The target is a YdhG-like domain-containing protein from Actinomycetes.

Target sequence: MAPGSVDEYLAGFDPERRAVLEQFRQAVHRAVPGVTETISYGMPTFELDGRRLVHVAGWKKHVAFYPTPGGDPEFERAIDPYRAAKAALHFRYSDPIPLPLVEQIVTLLRERDGADDSS

Starting nanobody, numbered sequentially along the chain: EVQLVESGGGVVQPGGSLRLSCVASRIISDSEPMAWYRQTPGNQRDWLATIYGDGVLNYADSVKGRFTVSRDNAKNTVYLQMNSLRPEDTALYYCRDFDNNYWGQGTLVTVSS

Here is the predicted structure of the unmutated complex.
Amino acid sequence: MAPGSVDEYLAGFDPERRAVLEQFRQAVHRAVPGVTETISYGMPTFELDGRRLVHVAGWKKHVAFYPTPGGDPEFERAIDPYRAAKAALHFRYSDPIPLPLVEQIVTLLRERDGADDSS
Amino acid sequence: EVQLVESGGGVVQPGGSLRLSCVASRIISDSEPMAWYRQTPGNQRDWLATIYGDGVLNYADSVKGRFTVSRDNAKNTVYLQMNSLRPEDTALYYCRDFDNNYWGQGTLVTVSS
């Protein structure tokens, strides 16, 4: 059944993966106070002022972020271990979650370009 | 980079079936999500279904029970089996490599008597 909300989406996951997805969800809210939630493309989508900032999806072995923001060279090095593809970052459930970096990612999406349709 | 080619579209009567294919230009692993969408003129692309590696699937309510997604990683191919087709299923059908944000050019399905 397609979820109608982020809560419904998360309820479809086992407790272990749900807990990880919840941590990412909260990191988005911490980074951008006032962000709202919806479902787009079958996945959690976070918006500010009607603009999409990021999609956060739970897959079999990882959480994925779409899109990937640009940043200075230090930031680019920091996200490089998580860069899975042109427009995706992957965070394995089995790895420690780099929550400060996740918040930085979301902040950069908010500050530089926000969510855009170019992806 | 990844390029996607959809095929299998055509004209079919209501109640009929079609199987669409999406062939990727490079090897897709079990860990890469692939998705199907469709588009009618003047509208945004509607998400239909997502398939992840070992068959974890998510379907839009409008097609649940009628459409089935599968993949054959040895052939770099994702399939959309469409059964019990209705005139409202008439659309241009696309596959998407969500990680790389690639789309195919689409394959047209027309359901008409």

All structures and binding outcomes here are computed predictions, with no affinity measurements behind them.

## Mutant 1: Y52W

The binder's Y52, in CDR2, lay against target W59, K60 and H62 and hydrogen-bonded to H62. With Y52W, the modelled interaction got weaker. No reliable pose emerged, but tryptophan is bulkier and lacks tyrosine's hydroxyl, and either difference could have spoiled the fit.

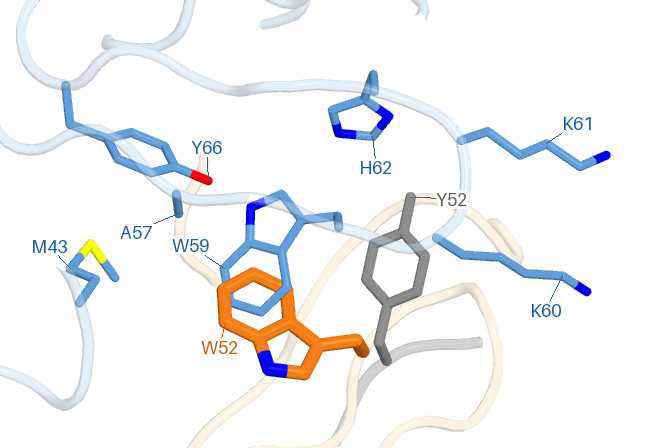
Y52W laid onto the parent's pose near target W59, K60 and H62, with the old side chain gray, the new one orange and target residues blue. These views use one predicted model apiece and draw its polar contacts as dashes; the text counts only contacts that most of the models share.

## Mutant 2: F98Y

F98Y added a hydroxyl to the binder's CDR3 phenylalanine, which rested on target Y41, M43 and Y66. The predicted effect was negative. The pose was uncertain, though a polar tip may be costly in such a hydrophobic patch.

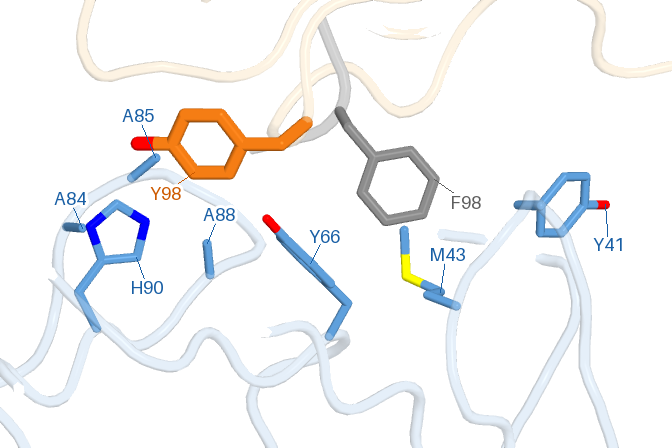
F98Y overlaid on the parent's pose beside target Y41, M43 and Y66.

## Mutant 3: Y59S + N100Y

The binder's Y59 (CDR2) only grazed target A2, while its N100 (CDR3) hydrogen-bonded to the backbone of target K86. Y59S + N100Y was predicted to bind more weakly and could not be placed reliably. Losing asparagine's small polar amide may have mattered, but the edits could not be separated.

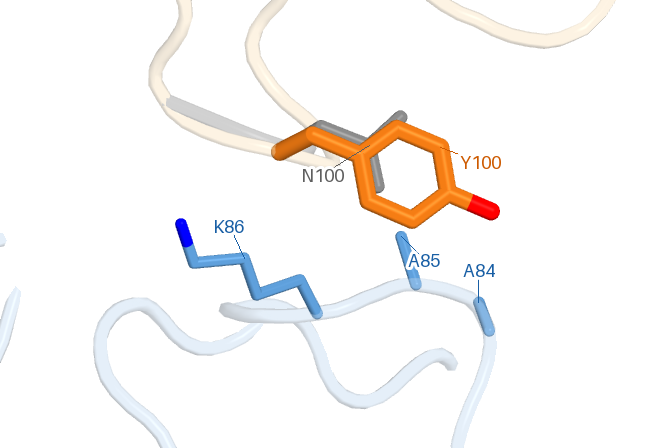
N100Y laid onto the parent's pose near target A84, A85 and K86.

## Mutant 4: D99E + N101D

In the binder's CDR3, D99 hydrogen-bonded to target Y66 and H90, paired backbones with A87 and touched A88. Its neighbour N101 brushed target A87, S118 and S119. D99E + N101D left predicted binding about the same. Without a dependable pose, it was unclear whether both edits were tolerated or one offset the other. The parent sequence was kept.

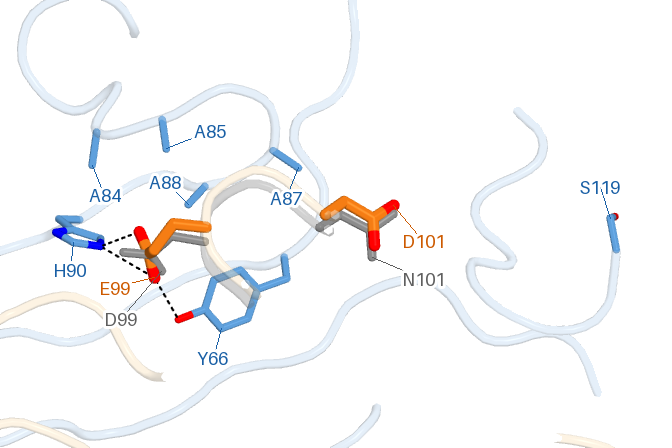
D99E + N101D near target Y66, A87, A88, H90 and S119.

## Mutant 5: Y52I + N100Y

Y52I + N100Y replaced the binder's ring beside target W59, K60 and H62, along with the asparagine bonded to the target's K86 backbone. The pair was predicted to impair binding, and its pose was unresolved. Either edit could have cost a hydrogen bond.

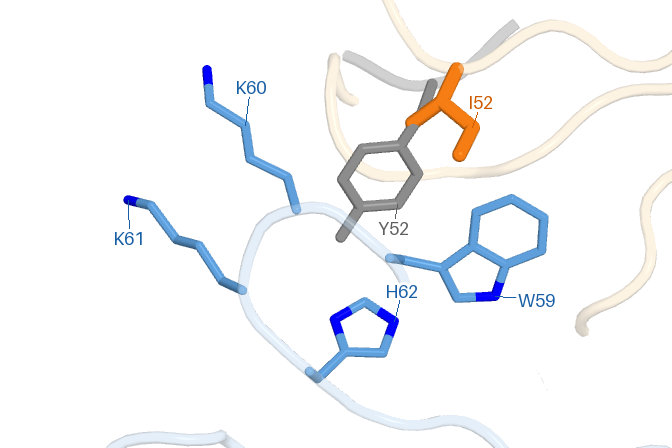
Y52I beside target W59, K60 and H62.

## Mutant 6: P33L + N101D

The binder's P33, in CDR1, leaned on target W59, and its N101 skimmed target A87, S118 and S119. With P33L + N101D, the modelled interaction got stronger, and this became the parent sequence.

L33 reached target M43 and Y66 as well as W59, whereas D101 only brushed A87. The pose also shifted. Binder T50 left target W59 and hydrogen-bonded to the Y41 backbone, and binder N100 settled against target K86. Binder W47 lost target G42, and binder Y52 lost target K60. Leucine's longer hydrophobic reach was a plausible cause of the gain, although neither edit was tested alone.

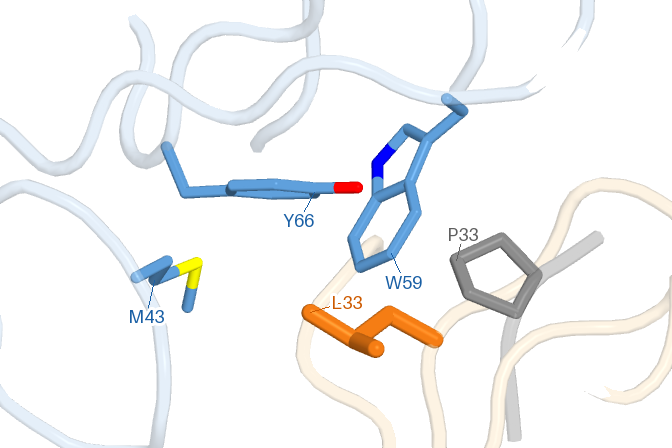
P33L with target M43, W59 and Y66.

## Mutant 7: N58G + F98V

N58G + F98V shortened the binder's N58 (CDR2), which lay on target G42, and its F98, which lay on target Y41, M43 and Y66. The predicted effect was strongly negative. No trustworthy pose was found. Valine probably covered too little of the patch, and glycine may also have loosened CDR2.

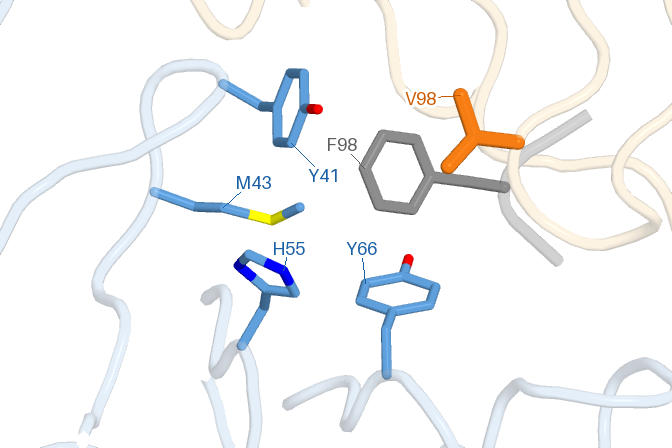
F98V facing target Y41, M43, H55 and Y66.

## Mutant 8: D99W + N100F

Binder D99 now paired backbones with target A87 and A88, while binder N100 touched target K86 and bonded to its backbone. D99W + N100F was predicted to bind far more weakly. Its placement was unreliable, but adjacent bulky rings could have crowded this close approach between loops.

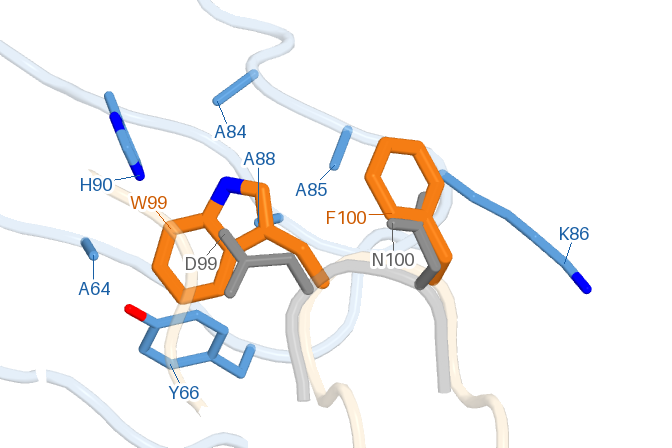
D99W + N100F overlaid on the parent's pose near target Y66, K86, A88 and H90.

## Mutant 9: Y52W

Y52W was applied to the current parent sequence, where binder Y52 touched target W59 and hydrogen-bonded to H62. The modelled interaction got much weaker, again without a settled pose. The shifted interface apparently suited the larger ring no better.

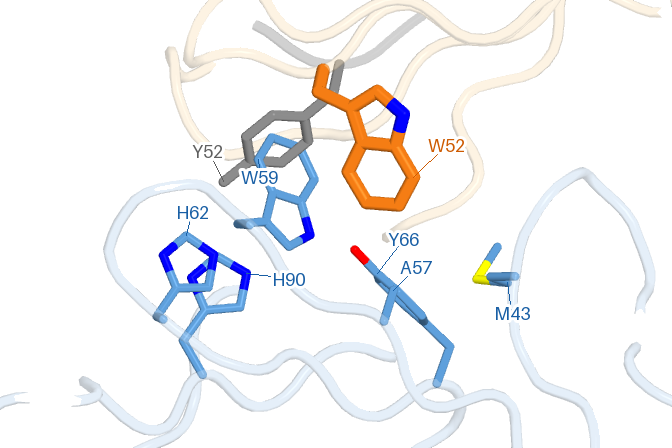
Y52W near target M43, W59, H62 and Y66.

## Mutant 10: F98M

F98M put a flexible chain in place of the binder's ring on target Y41, M43 and Y66. It was predicted to impair binding. Although the pose was uncertain, this suggested that the patch preferred a flat aromatic face to hydrophobicity alone.

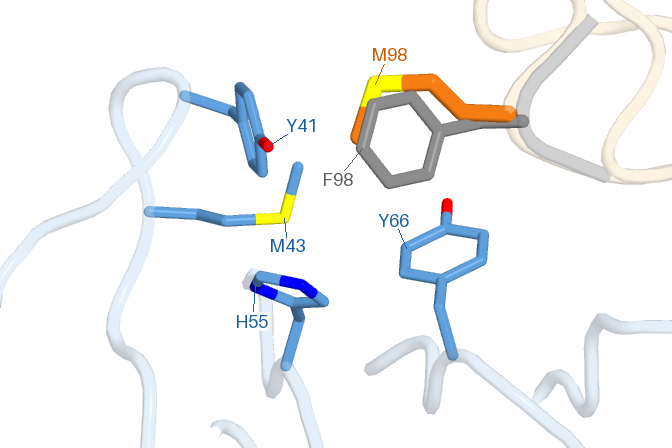
F98M among target Y41, M43, H55 and Y66.

## Mutant 11: N58S

N58S trimmed the binder's CDR2 asparagine that rested on target G42. The predicted effect was positive, and the edit entered the parent sequence. S58 made only glancing contact with target A2 and G42. A smaller polar group may have fitted more easily beside this loop, but no new bond explained the gain.

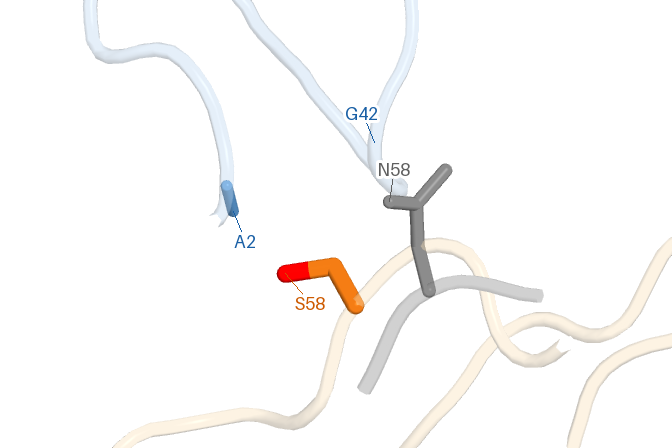
N58S next to target A2 and G42.

## Mutant 12: F98N

The binder's F98 still lay on target Y41, M43 and Y66. With F98N, the nanobody was predicted to bind far more weakly and had no clear placement. A short polar amide probably could not replace the ring's hydrophobic surface.

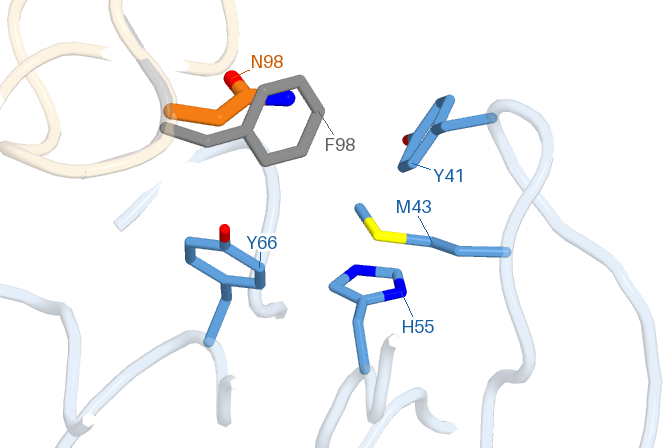
F98N laid onto the parent's pose near target Y41, M43, H55 and Y66.

## Mutant 13: G55R

The binder's G55, in CDR2, had no persistent contact with the target. G55R was predicted to improve binding greatly and was carried into the parent sequence.

R55 made no lasting contact either. Elsewhere, binder D30 (CDR1) met target A85, and binder F98 added target H55. Arginine may have acted indirectly through loop shape or overall charge, but the contacts left the size of the gain unexplained.

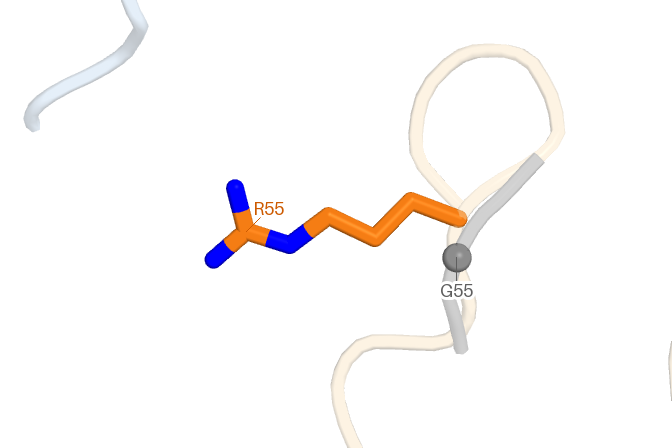
G55R, with no target residue close enough to be drawn.

## Mutant 14: F98Y

F98Y was revisited with the binder's ring now touching target Y41, M43, H55 and Y66. The modelled interaction got weaker. Y98 kept the other contacts but lost Y66, suggesting that accommodating the hydroxyl moved the ring off part of its patch.

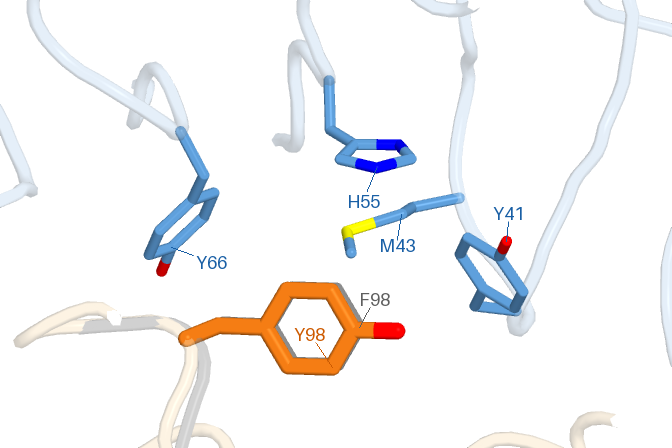
F98Y among target Y41, M43, H55 and Y66.

## Mutant 15: D99I

D99I replaced the binder's aspartate that touched target A88 and paired backbones with A87 and A88. The predicted effect was strongly negative.

I99 touched target Y66 and A88 and kept the backbone bond to A87, but not the one to A88. Binder F98 lost target Y66, binder N100 no longer leaned on target K86, and the salt bridge from binder R96 to target D117 disappeared. The branched hydrophobic side chain probably disturbed how CDR3 sat, gaining a contact at its neighbours' expense.

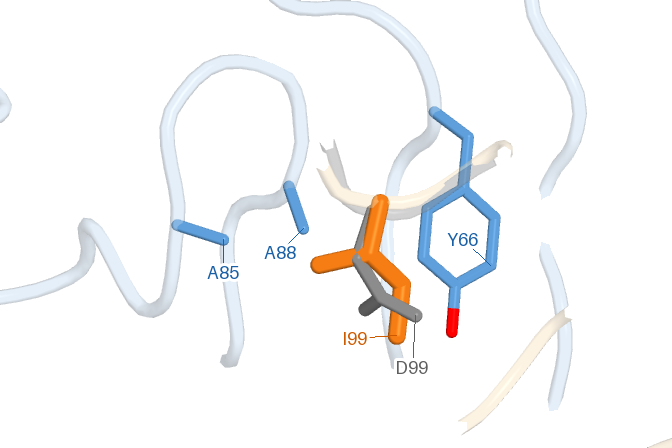
D99I near target Y66, A85 and A88.

## Mutant 16: T50L + Y102N

The binder's T50 (CDR2) hydrogen-bonded to the backbone of target Y41, and its Y102 (CDR3) lay against target K86. T50L + Y102N was predicted to bind far more weakly.

L50 touched target Y41 without the hydrogen bond, which binder S58 made instead, and N102 had no stable contact. Binder D30 lost target A85, and binder F98 lost target H55. Removing either threonine's hydroxyl or tyrosine's ring could have been responsible.

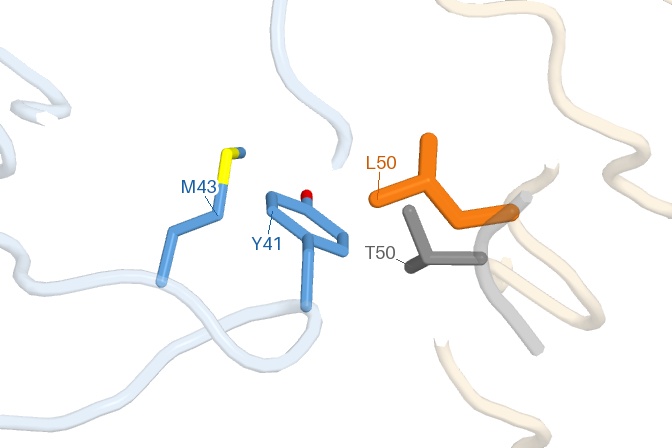
T50L beside target Y41 and M43.

## The resulting design

The best design was mutant 13, carrying P33L + G55R + N58S + N101D. It was predicted to bind far more tightly than the starting nanobody, with a confidently modelled interface.

Final sequence: EVQLVESGGGVVQPGGSLRLSCVASRIISDSELMAWYRQTPGNQRDWLATIYGDRVLSYADSVKGRFTVSRDNAKNTVYLQMNSLRPEDTALYYCRDFDNDYWGQGTLVTVSS

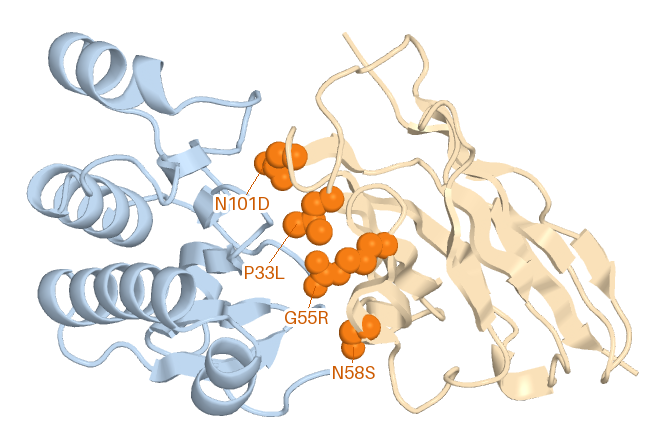
The whole final complex, with the target pale blue, the binder pale orange and side chains that differ from the start as orange spheres.

## What the target wants

The predictions favor hydrophobic cover over target Y41, M43, H55, W59 and Y66. Phenylalanine suited binder position 98, where tyrosine, methionine and especially asparagine fared worse. Leucine at binder position 33 extended that cover, though it arrived together with N101D. Binder Y52 and L57 rested on target W59, and position 52 preferred tyrosine to tryptophan. Framework Y37 and W47 lay against target Y41.

Along the target's K86 to A88 loop, the predictions favor small polar residues, with binder D99 pairing backbones and N100 bonding to the K86 backbone. Binder T50 bonded to the target's Y41 backbone, binder Y102 lay against target K86, and binder R96 formed a salt bridge with target D117. In CDR2, serine was favored at position 58 and arginine at 55, for reasons the contacts did not settle.

The predictions argue against shrinking the binder's F98 or making it polar, and against isoleucine at 99. Aromatic residues at 99 or 100 and the replacement of T50 and Y102 also look unfavorable, although that evidence came only from paired edits.